# Mutating a nanobody against a DUF2019 domain protein

The target is a DUF2019 domain-containing protein from Eubacteriales. The surface that the nanobody covers is mostly helical, with exposed aromatic and other nonpolar side chains flanked by glutamates. Beside the helices, a loop offers an asparagine, a lysine and backbone groups available for hydrogen bonding.

Target sequence: MEQVQRLIEEFITACMRLQESEEAGDYKTTNLQYDKLKKIRANLRTIGKHAFEEIIPLISNENIYVRYNAAFSIIPIEPEKARNTLNEIANSRGIIAFTSKMTLQEWDNGNLKFD

Starting nanobody (VHH): QVQLQESGGGLVQPGGSLRLSCAASGSIGGIIWMGWYRQVPGKERELVATIARFGLESFADSARGRFTISRGNAKNTVYLQMNNLKPEDTAVYYCWSLRYGDSIEETWGQGTQVTVSS

In silico complex, binder last:
């Protein structure tokens, strides 16, 4: 479906923009891109389960921010794959690795709120 | 370094509402988490709610359903909306932030008193 493919492309683009803004310390742009990702997830859910599941293959994307955000998004539907991906990212370097560690900690503590 | 400034605490009757605000300043580009903890005298500081830059929200069981956490649009500010307040919500509320830089840096505000009493 062209609408779903467009949303997945927007997801990838937002993640790549996140990497740029986070590495540059650009607080406003980083926040805007995370808000966009939340909207993209909501739109995919509105279309249907099959549309939202199109995020799953992105856990294998070459870009680490795409992998992180895909893994985060699919926690409610593919928890084992999400955890494996988040652990791999957590063993890398930089702010995204730390973000992944914190995500896993909050998940293990039962503190996460899924949108 | 990050500095945190809280506001919005006070005295409220049971069932009432308060909105706490925390503004971050200084080296804010690396802040990845902000939120609120509270402390009742004689007890350990406990989670109330946090919000991550990447959109993750976390709530303690006691806050879930009554409190909401949100971020200011253009500013590095976090808000805690507290509704249906109960006497057990009486505590000092601390703003908290976690910054990724050369090391992992926690920053705490000075605290704002919330008192819920009839």
């Amino acid at each position: 479906m062209e609408q779903v493919q467009r949303l997945i492309e927007e997801f990838i683009t937002a993640c790549m923009r996140l990497q740029e803004s986070e590495e540059a310390g650009d607080y406003k742009t980083t926040n805007l891109q995370y808000d966009k990702l939340k909207k993209i997830r909501a739109n995919l859910r509105t279309i249907g389960k099959h549309a939202f599941e199109e995020i799953i293959p992105l856990i294998s994307n070459e870009n680490i921010y795409v992998r992180y955000n895909a893994a985060f998004s699919i926690i409610p539907i593919e928890p084992e794959k999400a955890r494996n991906t988040l652990n791999e990212i957590a063993n890398s370097r930089g702010i995204i690795a730390f973000t992944s560690k914190m995500t896993l900690q909050e998940w293990d503590n039962g503190n996460l709120k899924f949108d | 370094q990050v500095q945190l400034q809280e506001s919005g605490g006070g005295l409220v009757q049971p069932g009432g509402s308060l909105r706490l605000s925390c503004a971050a300043s200084g080296s804010i580009g690396g802040i990845i988490w902000m939120g609120w903890y509270r402390q009742v005298p004689g007890k350990e500081r406990e989670l109330v709610a946090t919000i991550a830059r990447f959109g993750l929200e976390s709530f303690a069981d006691s806050a879930r359903g009554r409190f909401t956490i949100s971020r200011g649009n253009a500013k590095n500010t976090v808000y805690l909306q507290m509704n249906n307040l109960k006497p057990e919500d009486t505590a000092v509320y601390y703003c908290w932030s976690l910054r990724y830089g050369d090391s992992i840096e926690e920053t705490w505000g000075q605290g704002t008193q919330v008192t819920v009493s009839s």

All structures and binding outcomes here are computational estimates, and none has been measured. Numbering is sequential along each chain and follows no antibody scheme.

At the start, the binder's I32 in CDR1 and L98, Y100 and I104 in CDR3 gather around target F98. In CDR2, R53 pairs with target E22, F54 lies against target Y34, Y68 and T99, and residues 56 to 59 follow the target loop from N111 to K113. This design is the first running best, and each mutant is built on the running best and compared with it.

1. With G29→R/Y100→D, predicted binding weakens sharply. In the starting design, G29 in CDR1 has no steady contact with the target, while Y100 rests on target G94, I95 and F98. The mutant cannot be placed reliably on the target, so its contacts are unknown. A carboxylate would be a poor match for that nonpolar patch, but this pair alone cannot apportion the loss. Neither mutation is kept.

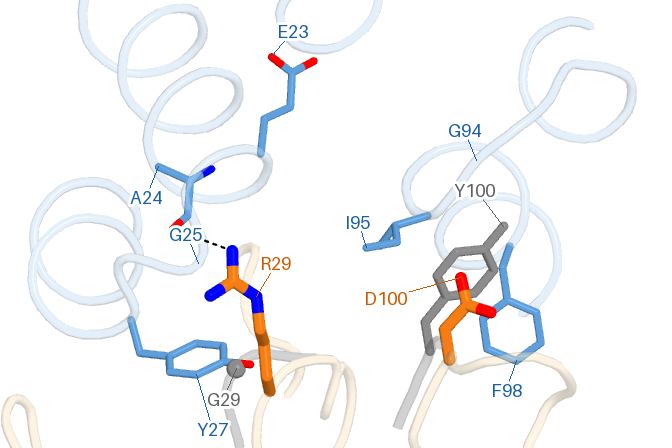
G29→R and Y100→D near target G25, Y27, G94, I95 and F98, with old side chains in gray, new ones in orange and target residues in blue. Each close-up shows one of several predicted models, with close polar atoms joined by dashes; a bond that most other predictions lack is treated as absent in the text.

2. W33→Y/E105→T probably leaves the binder holding the target more tightly, according to the prediction. In CDR1, Y33 lies against target M102 and E106 as the tryptophan does, and adds a hydrogen bond to E106. Binder position 105 in CDR3 has no steady contact in either form. Elsewhere, binder L56 reaches target E106 and binder R71 forms a salt bridge with target D35, while binder E57 and F59 lose their bonds to the target loop. The tyrosine's hydrogen bond is a plausible source of the gain, though neither mutation is tested alone. Both enter the running best.

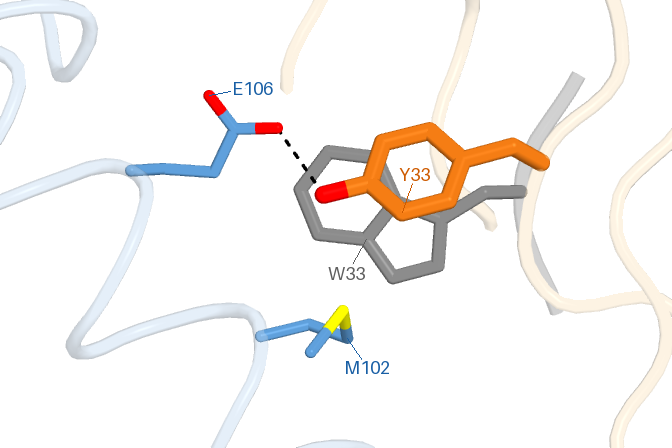
W33→Y beside target M102 and E106.

3. For the F54→D mutant, binding is expected to fall far below that of the running best. The F54 ring sits among target Y34, F72, T99, M102 and T103, whereas the aspartate mutant has no dependable modelled complex. Burying a charge in this largely nonpolar site would mean stripping away its water for little return, which may explain the loss. F54 stays.

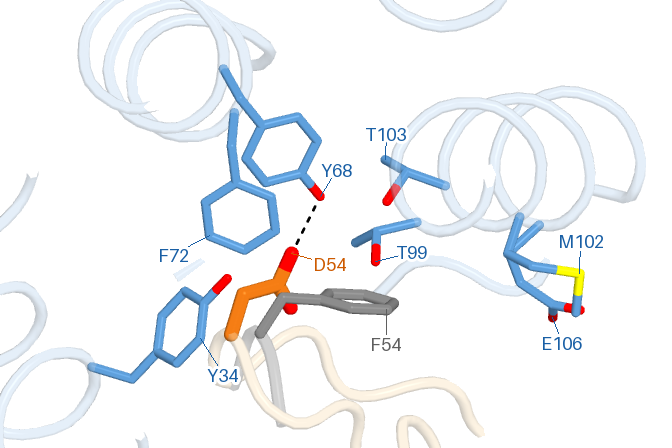
F54→D among target Y34, F72, T99, M102 and T103.

4. It would seem that Y100→T leaves predicted affinity much lower. Tyrosine spreads across target G94, I95 and F98, and with threonine the binder's placement becomes uncertain. A short, branched side chain probably cannot cover the surface that a broad ring does. The mutation is dropped.

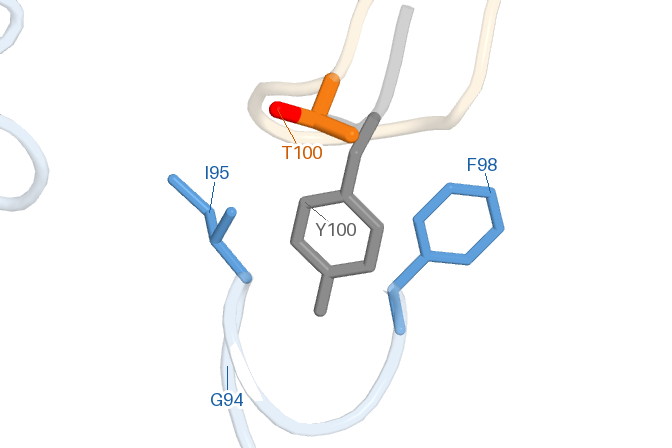
Y100→T beside target G94, I95 and F98.

5. The modelled complex bearing G29→R is likely far looser than with the running best. G29 only grazes target G25, Y27 and I95, and arginine, for all its length, merely brushes G25 and Y27. These contacts do not explain so large a loss. One possibility is that CDR1 depends on the small size or backbone freedom of glycine, which is retained.

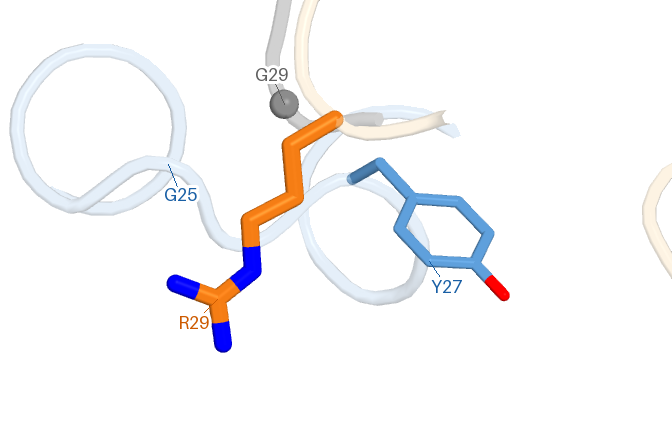
G29→R near target G25 and Y27.

6. Introducing G29→A/Y100→D greatly decreases the binder's computed affinity. The mutations affect glycine's light contact with target G25, Y27 and I95 and tyrosine's packing on target G94, I95 and F98, and no trustworthy arrangement of the complex emerges. Losing the ring could be enough, as mutant 4 suggests, so the effect of alanine itself remains unknown. Both mutations are discarded.

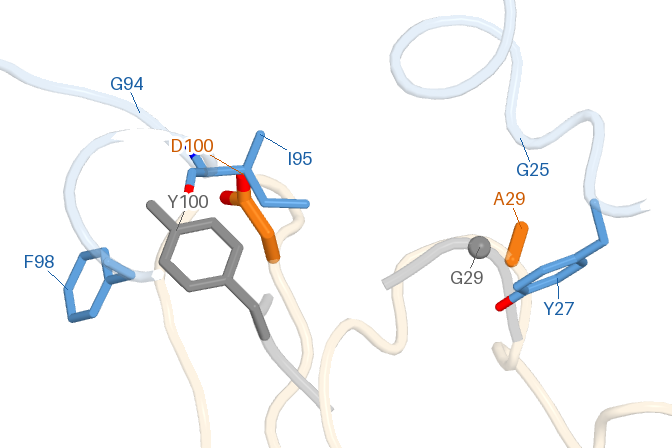
G29→A and Y100→D with target G25, Y27, G94, I95 and F98.

7. With Y100→I, predicted binding weakens greatly. Isoleucine offers a nonpolar side chain in place of the ring that covers target G94, I95 and F98, yet the mutant finds no convincing position on the target. Hydrophobicity alone appears insufficient here, and shape and reach probably matter too. The running best is unchanged.

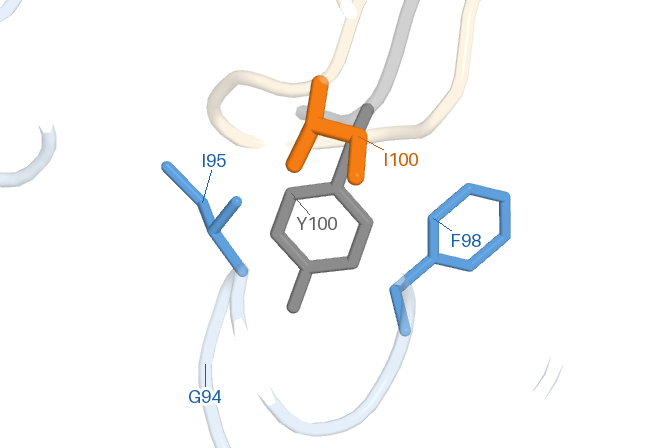
Y100→I beside target G94, I95 and F98.

8. L56→A probably leaves the binder gripping the target far more tightly in the modelled complex. Leucine in CDR2 touches target E106, N111 and L112, while alanine keeps only E106. However, new backbone-to-backbone hydrogen bonds join binder G55 to target K113 and binder E57 to target N111, although binder R53 loses contact with target Y27. Trimming the side chain seems to let CDR2 settle against the target loop, showing how a residue can make contacts and still be in the way. A56 joins Y33 and T105 in the running best.

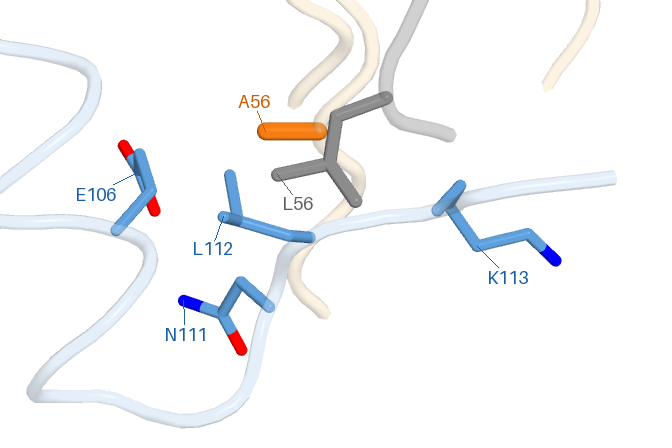
L56→A beside target E106, N111, L112 and K113.

9. Once Y100→L is made, binding is expected to decrease steeply relative to the running best. Leucine still meets target I95 and F98 but misses G94, and binder I32 loses its own contact with target I95. The tyrosine may therefore both cover the patch and help hold CDR1 against it. Y100 stays.

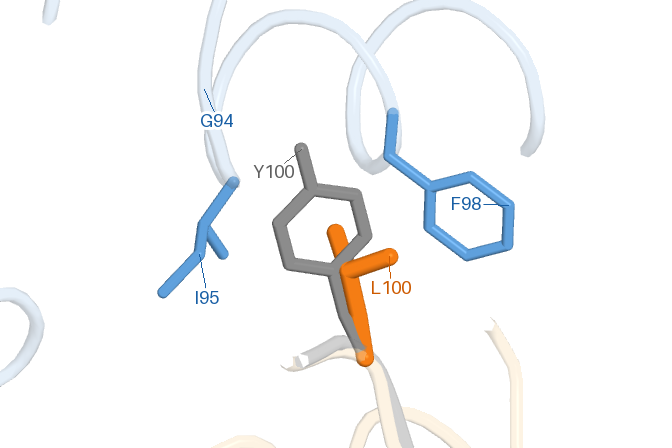
Y100→L beside target G94, I95 and F98.

10. It would seem that Y100→T, now tried alongside A56, leaves computed affinity much lower. This time the complex can be modelled, with threonine touching target I95 and F98. As with leucine, contact with target G94 disappears and binder I32 parts from target I95. The altered CDR2 apparently cannot make up for the missing ring, and the mutation is dropped.

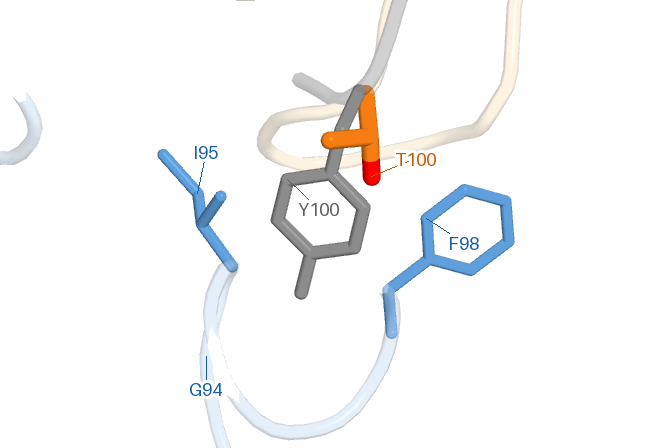
Y100→T with target G94, I95 and F98.

11. The predicted complex bearing I104→V is likely about as tight as the running best. Both side chains at this CDR3 position lean on target F98, and binder A56 picks up a contact with target L112. Valine keeps the branched, nonpolar character of isoleucine, so the extra carbon seems dispensable. With no clear gain, I104 remains.

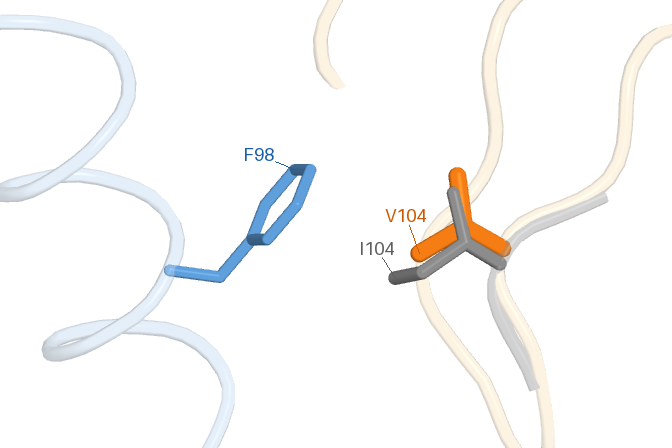
I104→V beside target F98.

12. Introducing I28→F/A56→H greatly decreases predicted affinity. In CDR1, I28 rests on target Y27, which phenylalanine only skims. H56 reaches target F72 and L112 and hydrogen bonds to E106, the residue that alanine touches. The binder shifts, and although its S58 and L98 gain contacts, its I31 leaves target Y27 and its F54 leaves target M102 and T103. Added bulk may displace established packing, but either mutation could be responsible. Neither is kept.

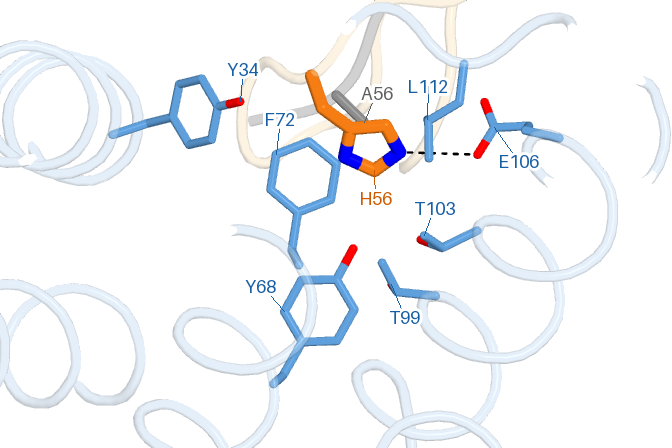
A56→H near target F72, E106 and L112, with the old binder laid onto the new pose.

13. With G29→W/G30→F, modelled binding weakens severely. The CDR1 glycines make only glancing contacts, whereas W29 presses on target G25 and F30 on target I95. The binder moves, separating its I31 from target Y27 and its F54 from target Y34, and breaking the backbone hydrogen bond between its G55 and target K113. The rings seem to gain local contact at the expense of the wider fit, and both glycines stay.

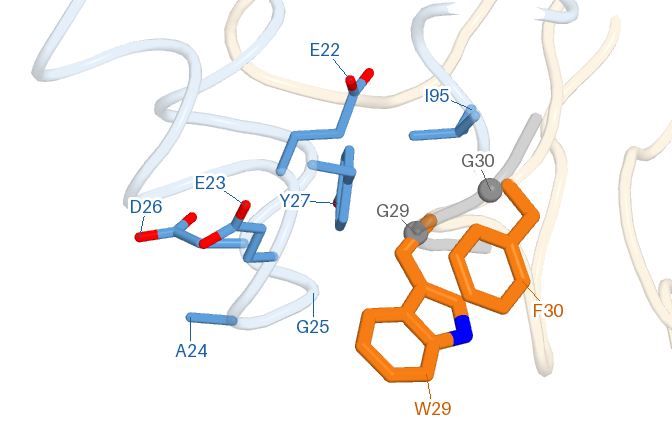
G29→W and G30→F near target G25, Y27 and I95.

14. E57→D probably leaves predicted binding about as tight as before. Like glutamate, aspartate lies against target K113, forms a salt bridge with it and makes a backbone hydrogen bond to target N111. Binder A56 also gains contact with target L112. The shorter acid appears to do the same job in CDR2, and the running best keeps E57.

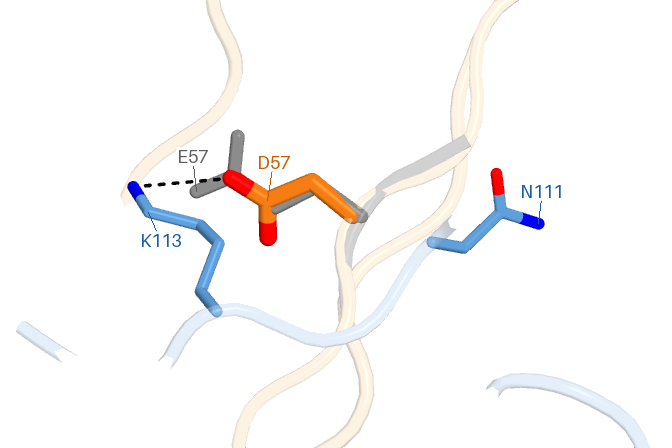
E57→D beside target N111 and K113.

15. For F54→L/Y100→E, binding is expected to drop far below that of the running best. Beforehand, F54 contacts target Y34, T99, M102, T103 and E106, and Y100 covers target G94, I95 and F98. Without both rings, the binder has no reliable placement. The earlier replacements of Y100 suggest that glutamate could account for the loss, leaving open whether leucine is tolerated at binder position 54. The pair is discarded.

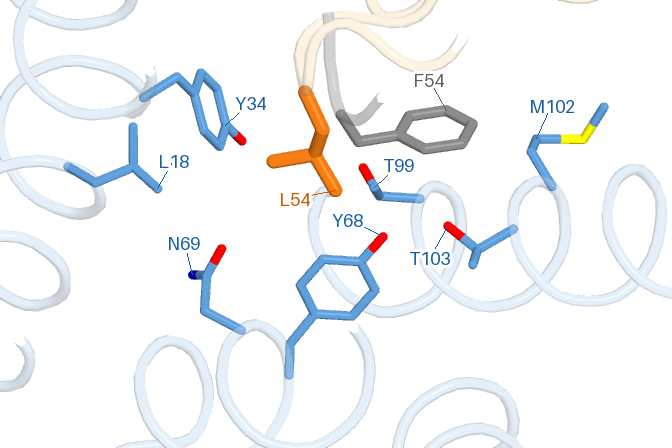
F54→L among target Y34, Y68, T99, M102 and T103.

16. It would seem that R53→I leaves predicted affinity far lower. Arginine forms a salt bridge with target E22 and lies along target T30 and Y34, while isoleucine touches target Y27 and T30 and cannot pair with a charge. The binder repositions, making new contacts through its L47 and F54, but its Y33 loses target E106 and its I31 loses target Y27. Arginine's charge and reach probably help orient the whole interface. R53 stays.

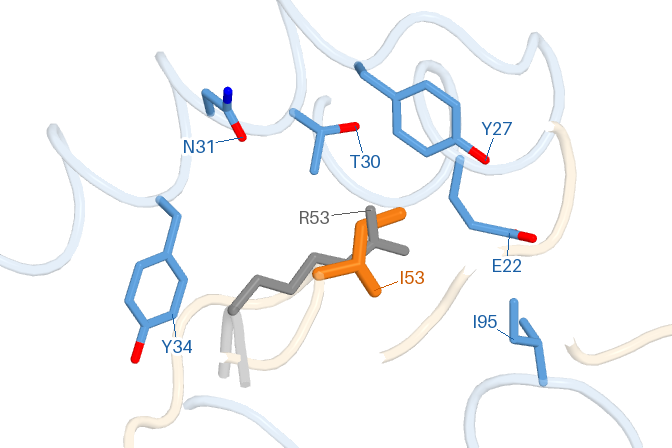
R53→I near target E22, Y27, T30 and Y34.

17. The computed complex bearing I31→F/S58→T is likely much looser than with the running best. In CDR1, I31 sits against target Y27, but phenylalanine finds no steady partner. In CDR2, serine's faint contact with target N111 gives way to threonine's closer packing there and hydrogen bonds to target E106 and N111. Binder A56 gains target L112, yet binder F54 loses target Y34 and binder G55 loses its backbone bond to target K113. The new bonds apparently do not offset these losses, though the mutations cannot be judged separately. Neither is kept.

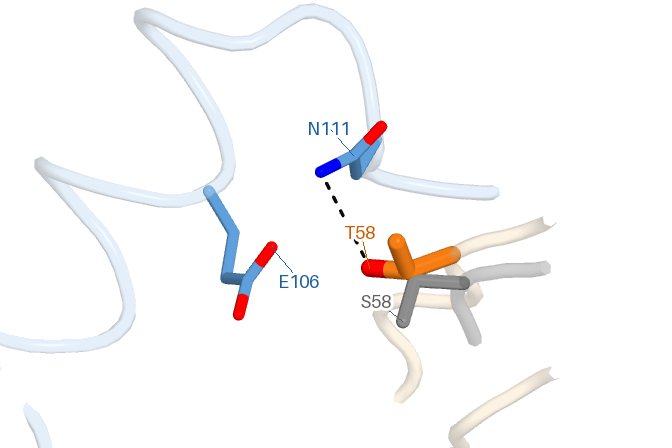
S58→T beside target E106 and N111.

18. Introducing G29→T sharply decreases computed affinity. Where glycine grazes target G25 and Y27, threonine nestles against G25 and hydrogen bonds to its backbone. Meanwhile, binder I31 loses its hold on target Y27. As with arginine at this position, adding a side chain may disturb a CDR1 shape that glycine permits. The mutation is dropped.

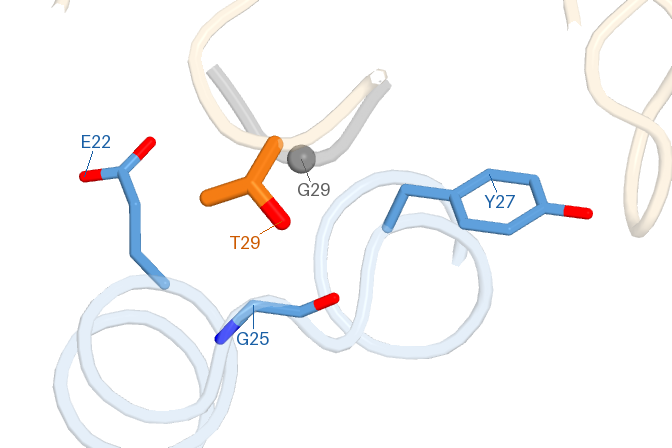
G29→T near target E22, G25 and Y27.

The best design overall is mutant 8, which carries W33→Y/L56→A/E105→T. Its interface is modelled with confidence, and it is predicted to bind far better than the starting nanobody.

Final sequence: QVQLQESGGGLVQPGGSLRLSCAASGSIGGIIYMGWYRQVPGKERELVATIARFGAESFADSARGRFTISRGNAKNTVYLQMNNLKPEDTAVYYCWSLRYGDSITETWGQGTQVTVSS

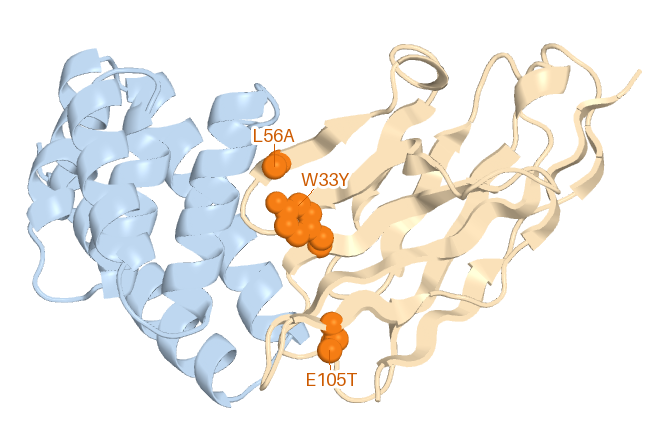
The final complex, with the target in pale blue, the binder in pale orange and the side chains from W33→Y/L56→A/E105→T as orange spheres.

Against this target, the predictions favor a binder anchored by aromatic rings: Y100 across target G94, I95 and F98, and F54 between target Y34 and the helix bearing T99 to E106. They also favor a long, positive side chain at binder position 53 to meet target E22. Branched nonpolar residues surround these anchors, with binder I28 and I31 on target Y27, and binder I32 and either isoleucine or valine at 104 on target F98. Tyrosine at binder position 33 offers target E106 a hydrogen bond, although its benefit is seen only together with E105→T.

Along the target's N111 to K113 loop, the predictions favor a small residue at binder position 56, apparently so that the backbones can pair, and accept either acid at 57. They disfavor replacing the binder's Y100 with a nonaromatic residue, putting an acid at 54, exchanging R53 for isoleucine or giving up glycine at 29. Every mutant that adds bulk within binder positions 28 to 31 fares much worse, even when it makes new contacts, so each added contact is best weighed against those it displaces.